Interviewer: The target is bacterial DNA polymerase subunit beta.

Its sequence is: MDKKIADREEIRRNIQNIQAKLRLLGVKSLALFGSASRNEAVSGSDIDFLVDFERPYTFDRYMDVKLLLEDLLLCDVDLVTPDAVRPELKDNVNKDLYRVA

The starting minibinder is: MKEIIKELRELLKEVRKMDKEPGEEEFEIVEHFVKKDGEEAIEEMVEWLKRKLKELKKSKTKAERRSKRYRRRPKVALAVILALLKILKKLQ

Here is the predicted structure of the unmutated complex.
């Protein structure tokens, strides 16, 4: 039985339910990028998020946001900060952004 | 440092009863924050591990135990413990 993959609008709606908790963990903004932002994600693949934290951010906030999103979406999440994006990849990431928080 | 390694080994024994396969991406995450914040990050990771293991022990319903969250948490915890042990052993 093939699993259906939630589209990006469904992901956005689910994230709206936890916006207050994301802000308490220091999240300023959150966007999908990669295949999920294009509604091309396959079952079992990671969902890519670009996260902007209030600075300084710490391991516990980063990991708690990652786990919170994984619990919400029931799949693995790749959580990327802007300073971790290599310069040659910035255009590819930026062209696909779909803001969800 | 010797006390932190001993504590991590005790946590490792407890987590290995739950799962034996660590996640791979957590190694990079641990290394990133140790490089960024040093000893403060290591202390924070130990406290984070204690909280997560306490949460796992509190999950007593059948539905909670069968959830993906309950199954995934041991893999994440295992990876963080192993990454910290690797880093700390290099510093000895």
């Amino acid at each position: 039985m093939d699993k259906k993959i939630a589209d990006r609008e469904e992901i956005r709606r689910n994230i709206q339910n936890i916006q207050a908790k994301l802000r308490l963990l220091g999240v300023k903004s959150l966007a999908l990028f990669g295949s999920a932002s294009r509604n091309e994600a396959v079952s079992g693949s990671d969902i890519d998020f670009l996260v902007d934290f209030e600075r300084p951010y710490t391991f516990d906030r980063y990991m708690d946001v990652k786990l919170l999103l994984e619990d919400l979406l029931l799949c693995d999440v790749d959580l990327v900060t802007p300073d971790a994006v290599r310069p040659e990849l910035k255009d590819n990431v930026n062209k696909d952004l779909y803001r969800v928080a | 440092m010797k006390e932190i390694i001993k504590e991590l080994r005790e946590l490792l024994k407890e987590v290995r009863k739950m799962d034996k396969e660590p996640g791979e991406e957590e190694f990079e995450i641990v290394e990133h924050f140790v490089k960024k914040d040093g000893e403060e990050a290591i202390e924070e990771m130990v406290e984070w591990l204690k909280r997560k293991l306490k949460e796992l022990k509190k999950s007593k319903t059948k539905a909670e135990r069968r959830s993906k969250r309950y199954r995934r948490r041991p893999k994440v915890a295992l990876a963080v413990i192993l990454a910290l042990l690797k880093i700390l052993k290099k510093l000895q």

All structures and binding outcomes here are computed predictions, not measurements.

The first trial is D37S+M45I. Binder D37 grazes target Y57, and binder M45 rests on target F59. Does the pair strengthen the binder's hold?

Designer: No, predicted binding gets weaker, so we keep the starting design. I45 still meets F59, but S37 has no lasting contact, and binder K36 loses its hydrogen bond to the Y57 backbone. That loss or the branched shape of isoleucine could be responsible.

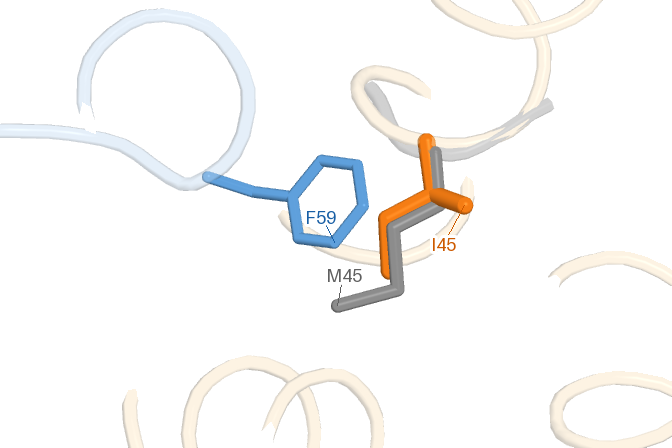
Binder edit M45I beside target F59, with the old side chain gray, the new one orange and the target residue blue. In every panel, a dashed line is a polar contact in that particular model; a bond that most other predictions lack is treated as absent in the text.

Interviewer: Binder F33 lies against target Y57, T58, F59 and Y62, while binder K52 forms a salt bridge with target D64. Is F33L+K52E likely to strengthen binding?

Designer: No, it is probably neutral, and is not kept. L33 reaches only Y57 and F59, and the D64 bridge disappears. The binder shifts, bringing its E26 to target K66 and its H32 to target D83, which may compensate.

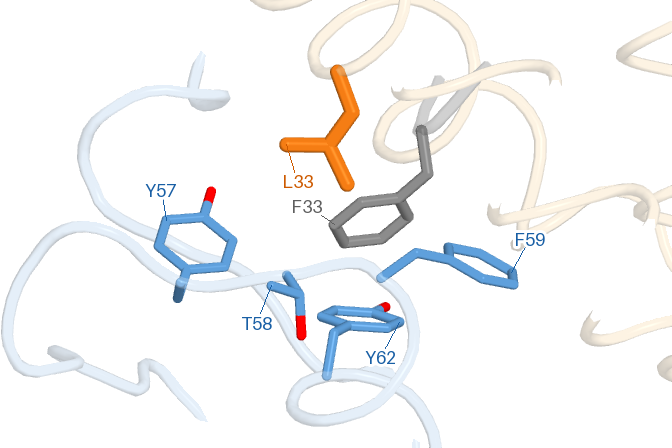
Binder edit F33L with target Y57, T58, F59 and Y62.

Interviewer: Binder L8 has no stable target contact. Binder E25 bridges to target K66, close to the target's acidic D46 and E70. With L8A+E25D, should we expect improvement?

Designer: No, expect a decline. The shorter D25 loses K66 and sits near target D46 and D78, plausibly leaving repulsion without the attraction. L8A might also affect the binder's own fold.

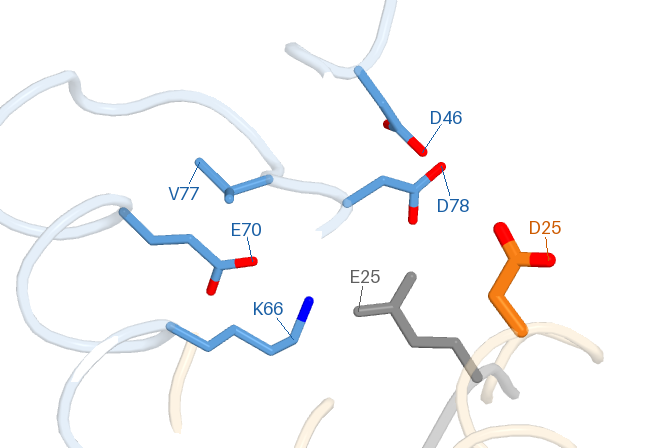
Binder edit E25D with target D46, K66, E70 and D78.

Interviewer: Binder R69 leans on target D71 and forms a salt bridge with it, while binder D37 skims target Y57. If we make D37I+R69E, do we lose affinity?

Designer: Yes, predicted affinity falls sharply. No reliable bound arrangement emerges, so there are no new contacts to describe. A glutamate facing D71 could be repelled, though D37I may contribute too.

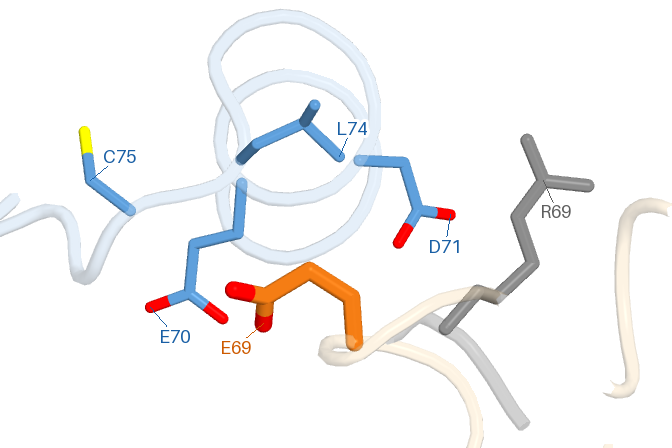
Binder edit R69E with target E70, D71, L74 and C75.

Interviewer: What is the expected outcome of M45W alone, replacing the binder methionine that sits on target F59?

Designer: Binding is likely much impaired relative to the starting design, and the binder cannot be placed with confidence. My inference is that the space beside F59 suits a flexible methionine and cannot take a large, rigid ring system.

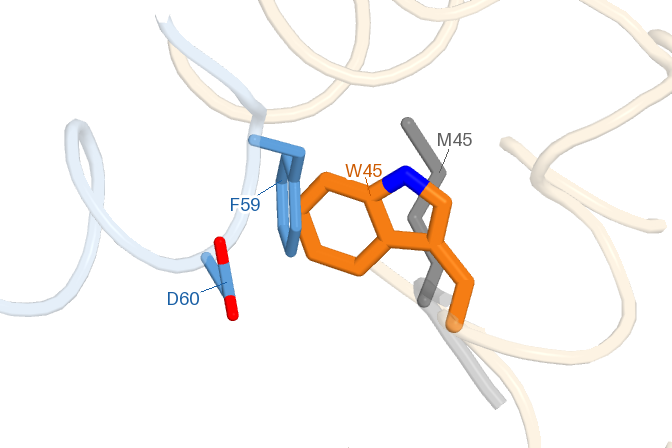
Binder edit M45W, overlaid on the earlier design's pose, with target F59 and D60.

Interviewer: Binder E26 only brushes target M63 and K66. Does E26A weaken binding?

Designer: Yes, in the prediction it does. A26 has no persistent contact with the target. So little is lost that the contacts hardly explain the result, although glutamate may attract K66 from a distance.

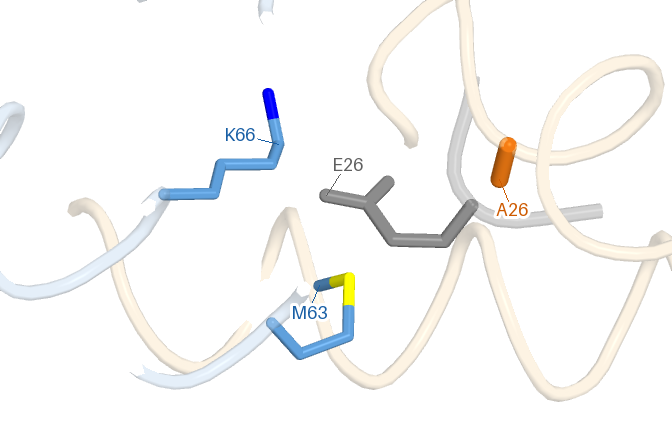
Binder edit E26A with target M63 and K66.

Interviewer: R69K swaps the binder arginine bridging to target D71 for another positive residue. Does it strengthen the hold?

Designer: No, modelled binding stays roughly where it was, and the start remains the best design so far. K69 touches D71 without the salt bridge, and binder V76 gains contact with target L67. A positive charge nearby may be enough here.

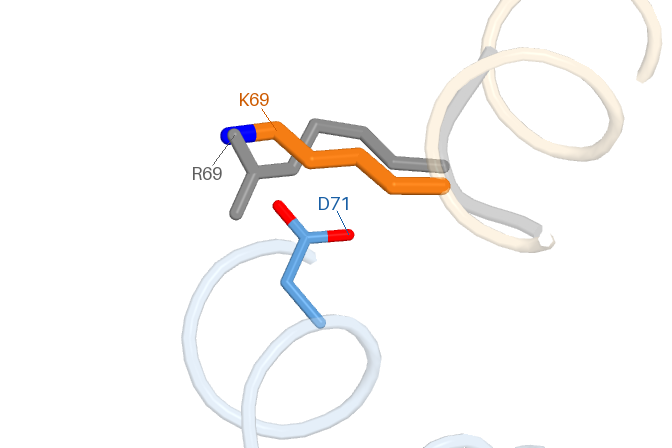
Binder edit R69K with target D71.

Interviewer: Binder K36 hydrogen-bonds to the backbone of target Y57, and binder K68 rests against target L74. Is K36R+K68R likely to strengthen binding?

Designer: Yes, likely, and both edits are carried forward. R36 keeps the backbone bond. R68 retains L74, adds target C75 and forms salt bridges with target E70 and D76. Arginine's broad charged end can engage several partners, which makes R68 a plausible source of the gain, but neither edit is tested alone.

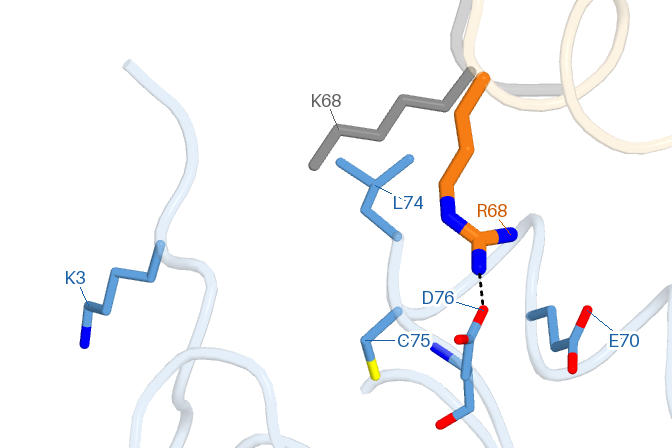
Binder edit K68R with target E70, L74, C75 and D76.

Interviewer: In that design, binder I29 nestles among target F59, Y62, M63 and K66, and binder R69 pairs with target D71. If we introduce I29L+R69G, should the binder improve?

Designer: No, expect a decline. L29 keeps only F59 and Y62, and G69 scarcely reaches D71. Leucine's different branching may fit this patch less well, while glycine removes the charge and may loosen the helix. Either could matter.

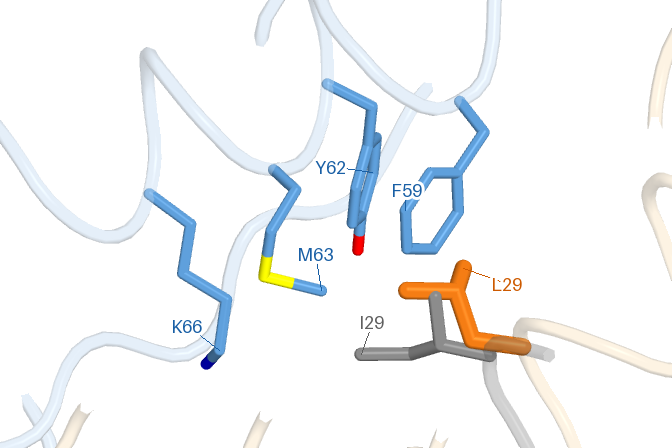
Binder edit I29L with target F59, Y62, M63 and K66.

Interviewer: Binder E25 pairs with target K66, while binder R73 lies on target L67 and bridges to D71. Does E25V+R73K cost us affinity?

Designer: Yes, computed affinity falls. Neither new residue maintains a target contact. The binder shifts, with its H32 meeting target D83 and A84 and its I29 leaving target F59, M63 and K66. The lost salt bridges may help hold the hydrophobic contacts in register.

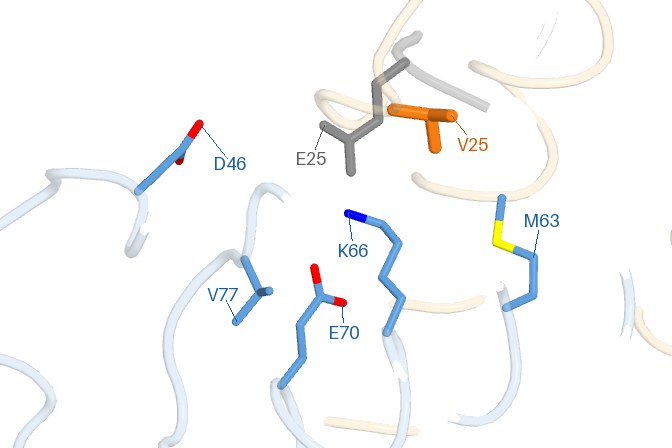
Binder edit E25V with target D46, M63, K66 and E70.

Interviewer: How is E26V expected to compare with the best design so far? The binder's glutamate there makes only glancing contact with target M63 and K66.

Designer: Binding is likely impaired. V26 finds no regular partner, though binder R72 now presses on target E70. Again the contacts explain little. Both alanine and valine remove a negative charge, which suggests that the charge is useful.

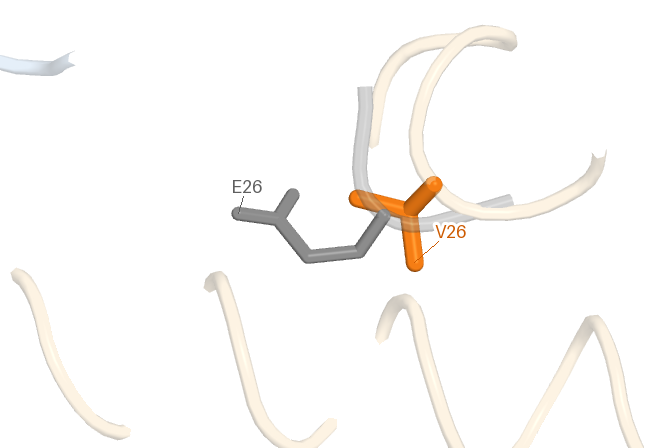
Binder edit E26V, with the old binder overlaid on the new pose and no target residue near enough to draw.

Interviewer: Binder E25 bridges to target K66 but lies near the like charges of target D46 and E70. Binder R73 engages target L67 and D71. Does E25K+R73K weaken binding?

Designer: Yes, it is predicted to. K25 forms salt bridges with target D46 and D78 but gives up K66, while K73 loses D71 and just grazes L67. The new bridges apparently fail to cover the losses. R73K accompanies both E25V and E25K, so it could underlie both declines.

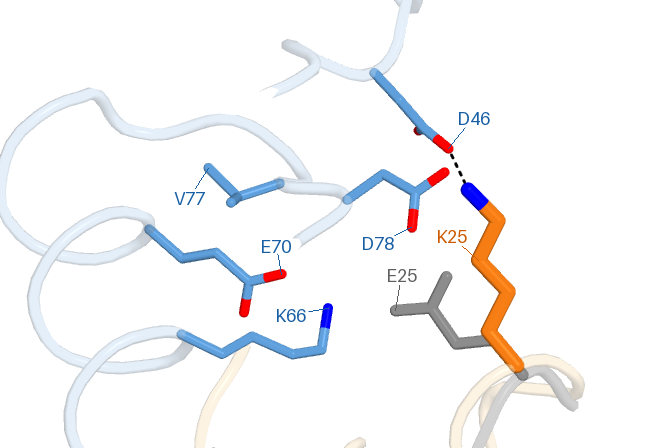
Binder edit E25K with target D46, K66, E70 and D78.

Interviewer: Binder R36 bonds to the target's Y57 backbone. Binder R68 bridges to target E70 and D76 and touches L74 and C75. Does R36N+R68M tighten the hold?

Designer: No, predicted binding gets weaker. The shorter N36 loses the backbone bond, and M68 keeps L74 and C75 but cannot form salt bridges. This suggests that the polar contacts matter at one or both positions.

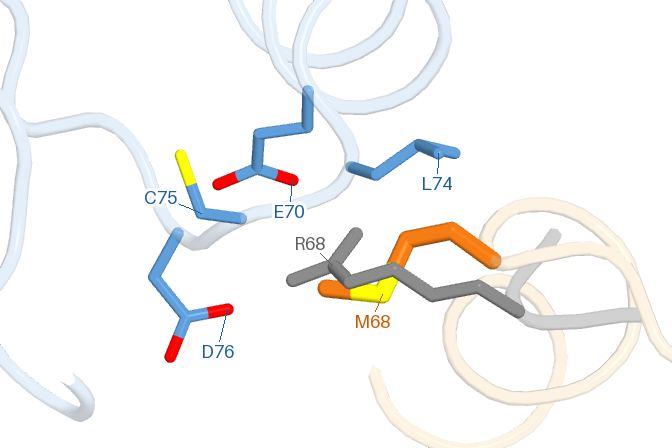
Binder edit R68M with target E70, L74, C75 and D76.

Interviewer: Binder E44 sits against target T58, close to the negative charge of target D60. Is E44N likely to strengthen binding?

Designer: Yes, likely, and it joins K36R and K68R in the best design so far. N44 settles against D60 and hydrogen-bonds to both its side chain and its backbone. This edit comes alone, so the credit is clear. The probable reason is that a neutral amide replaces repulsion with hydrogen bonding.

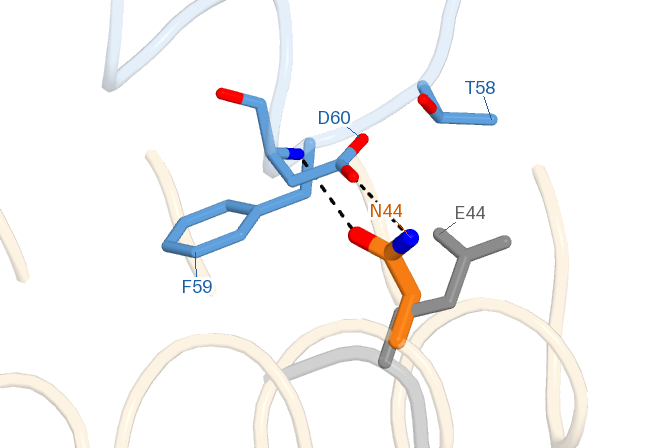
Binder edit E44N with target T58, F59 and D60.

Interviewer: Binder N44 now bonds to target D60, and binder R68 still bridges to target E70 and D76. Should we expect N44L+R68H to improve the binder?

Designer: No, expect a decline. L44 touches target T58 and has no side-chain donor for D60. H68 contacts target E70, L74 and C75 and hydrogen-bonds to D76, but the salt bridges vanish, as fits a mostly uncharged histidine. Both losses could contribute.

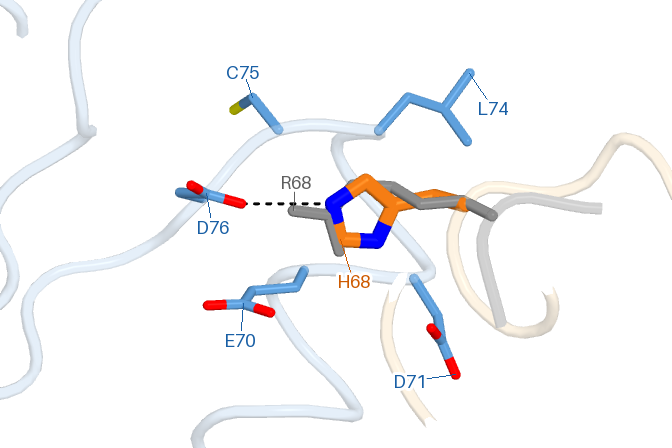
Binder edit R68H with target E70, L74, C75 and D76.

Interviewer: Binder K75 has no settled target contact, whereas binder N44 has its bonds to target D60. If we make N44Q+K75R, do we lose affinity?

Designer: Yes, modelled affinity falls. Q44 rests on target T58 without the D60 bonds, and R75 still finds no partner. Glutamine carries the same amide as asparagine, so its extra length probably misplaces that group, although an effect of K75R cannot be excluded.

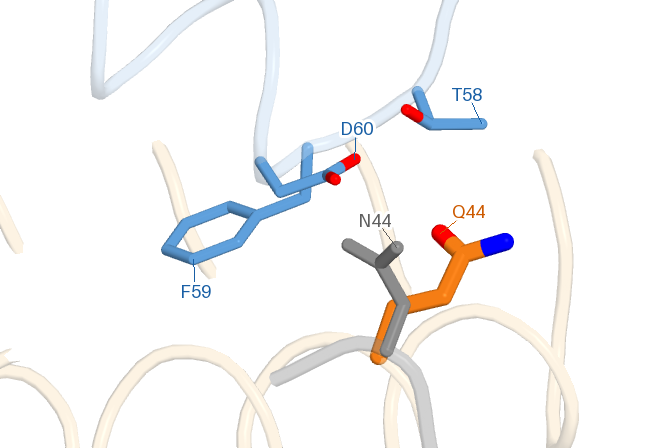
Binder edit N44Q with target T58, F59 and D60.

Interviewer: Which design comes out best overall?

Designer: The one carrying K36R+E44N+K68R. It is predicted to bind better than the start, with a confidently modelled interface.

Its sequence is: MKEIIKELRELLKEVRKMDKEPGEEEFEIVEHFVKRDGEEAIENMVEWLKRKLKELKKSKTKAERRSRRYRRRPKVALAVILALLKILKKLQ

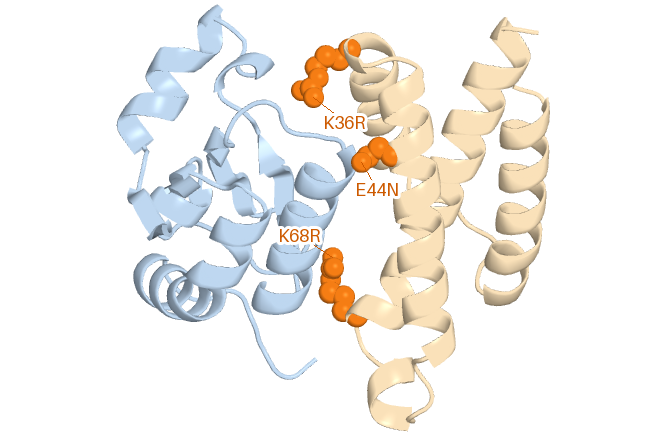
The whole final complex, with the target pale blue, the binder pale orange and the side chains changed by K36R+E44N+K68R as orange spheres.

Interviewer: What does this target want from a binder?

Designer: The predictions favor a hydrophobic center, with binder I29, F33, M45, W48 and V80 gathered around target F59 and extending onto Y62, M63 and L67. Around it, they favor positive side chains facing the target's acids: binder R51 and K52 at D64, R68 at E70 and D76, R72 at E70, and R73 at D71. Binder position 69, also beside D71, accepts arginine or lysine. They also favor a long hydrogen-bond donor at binder position 36 for the target's Y57 backbone, a short neutral amide at 44 for target D60, and glutamates at 25 and 26 near target K66.

The clearest things to avoid in the binder are tryptophan at 45, an acid at 44, and alanine or valine at 26. With less certainty, because those edits come in pairs, the predictions also argue against an acid or glycine at 69, lysine at 73, and giving up the charge at 68.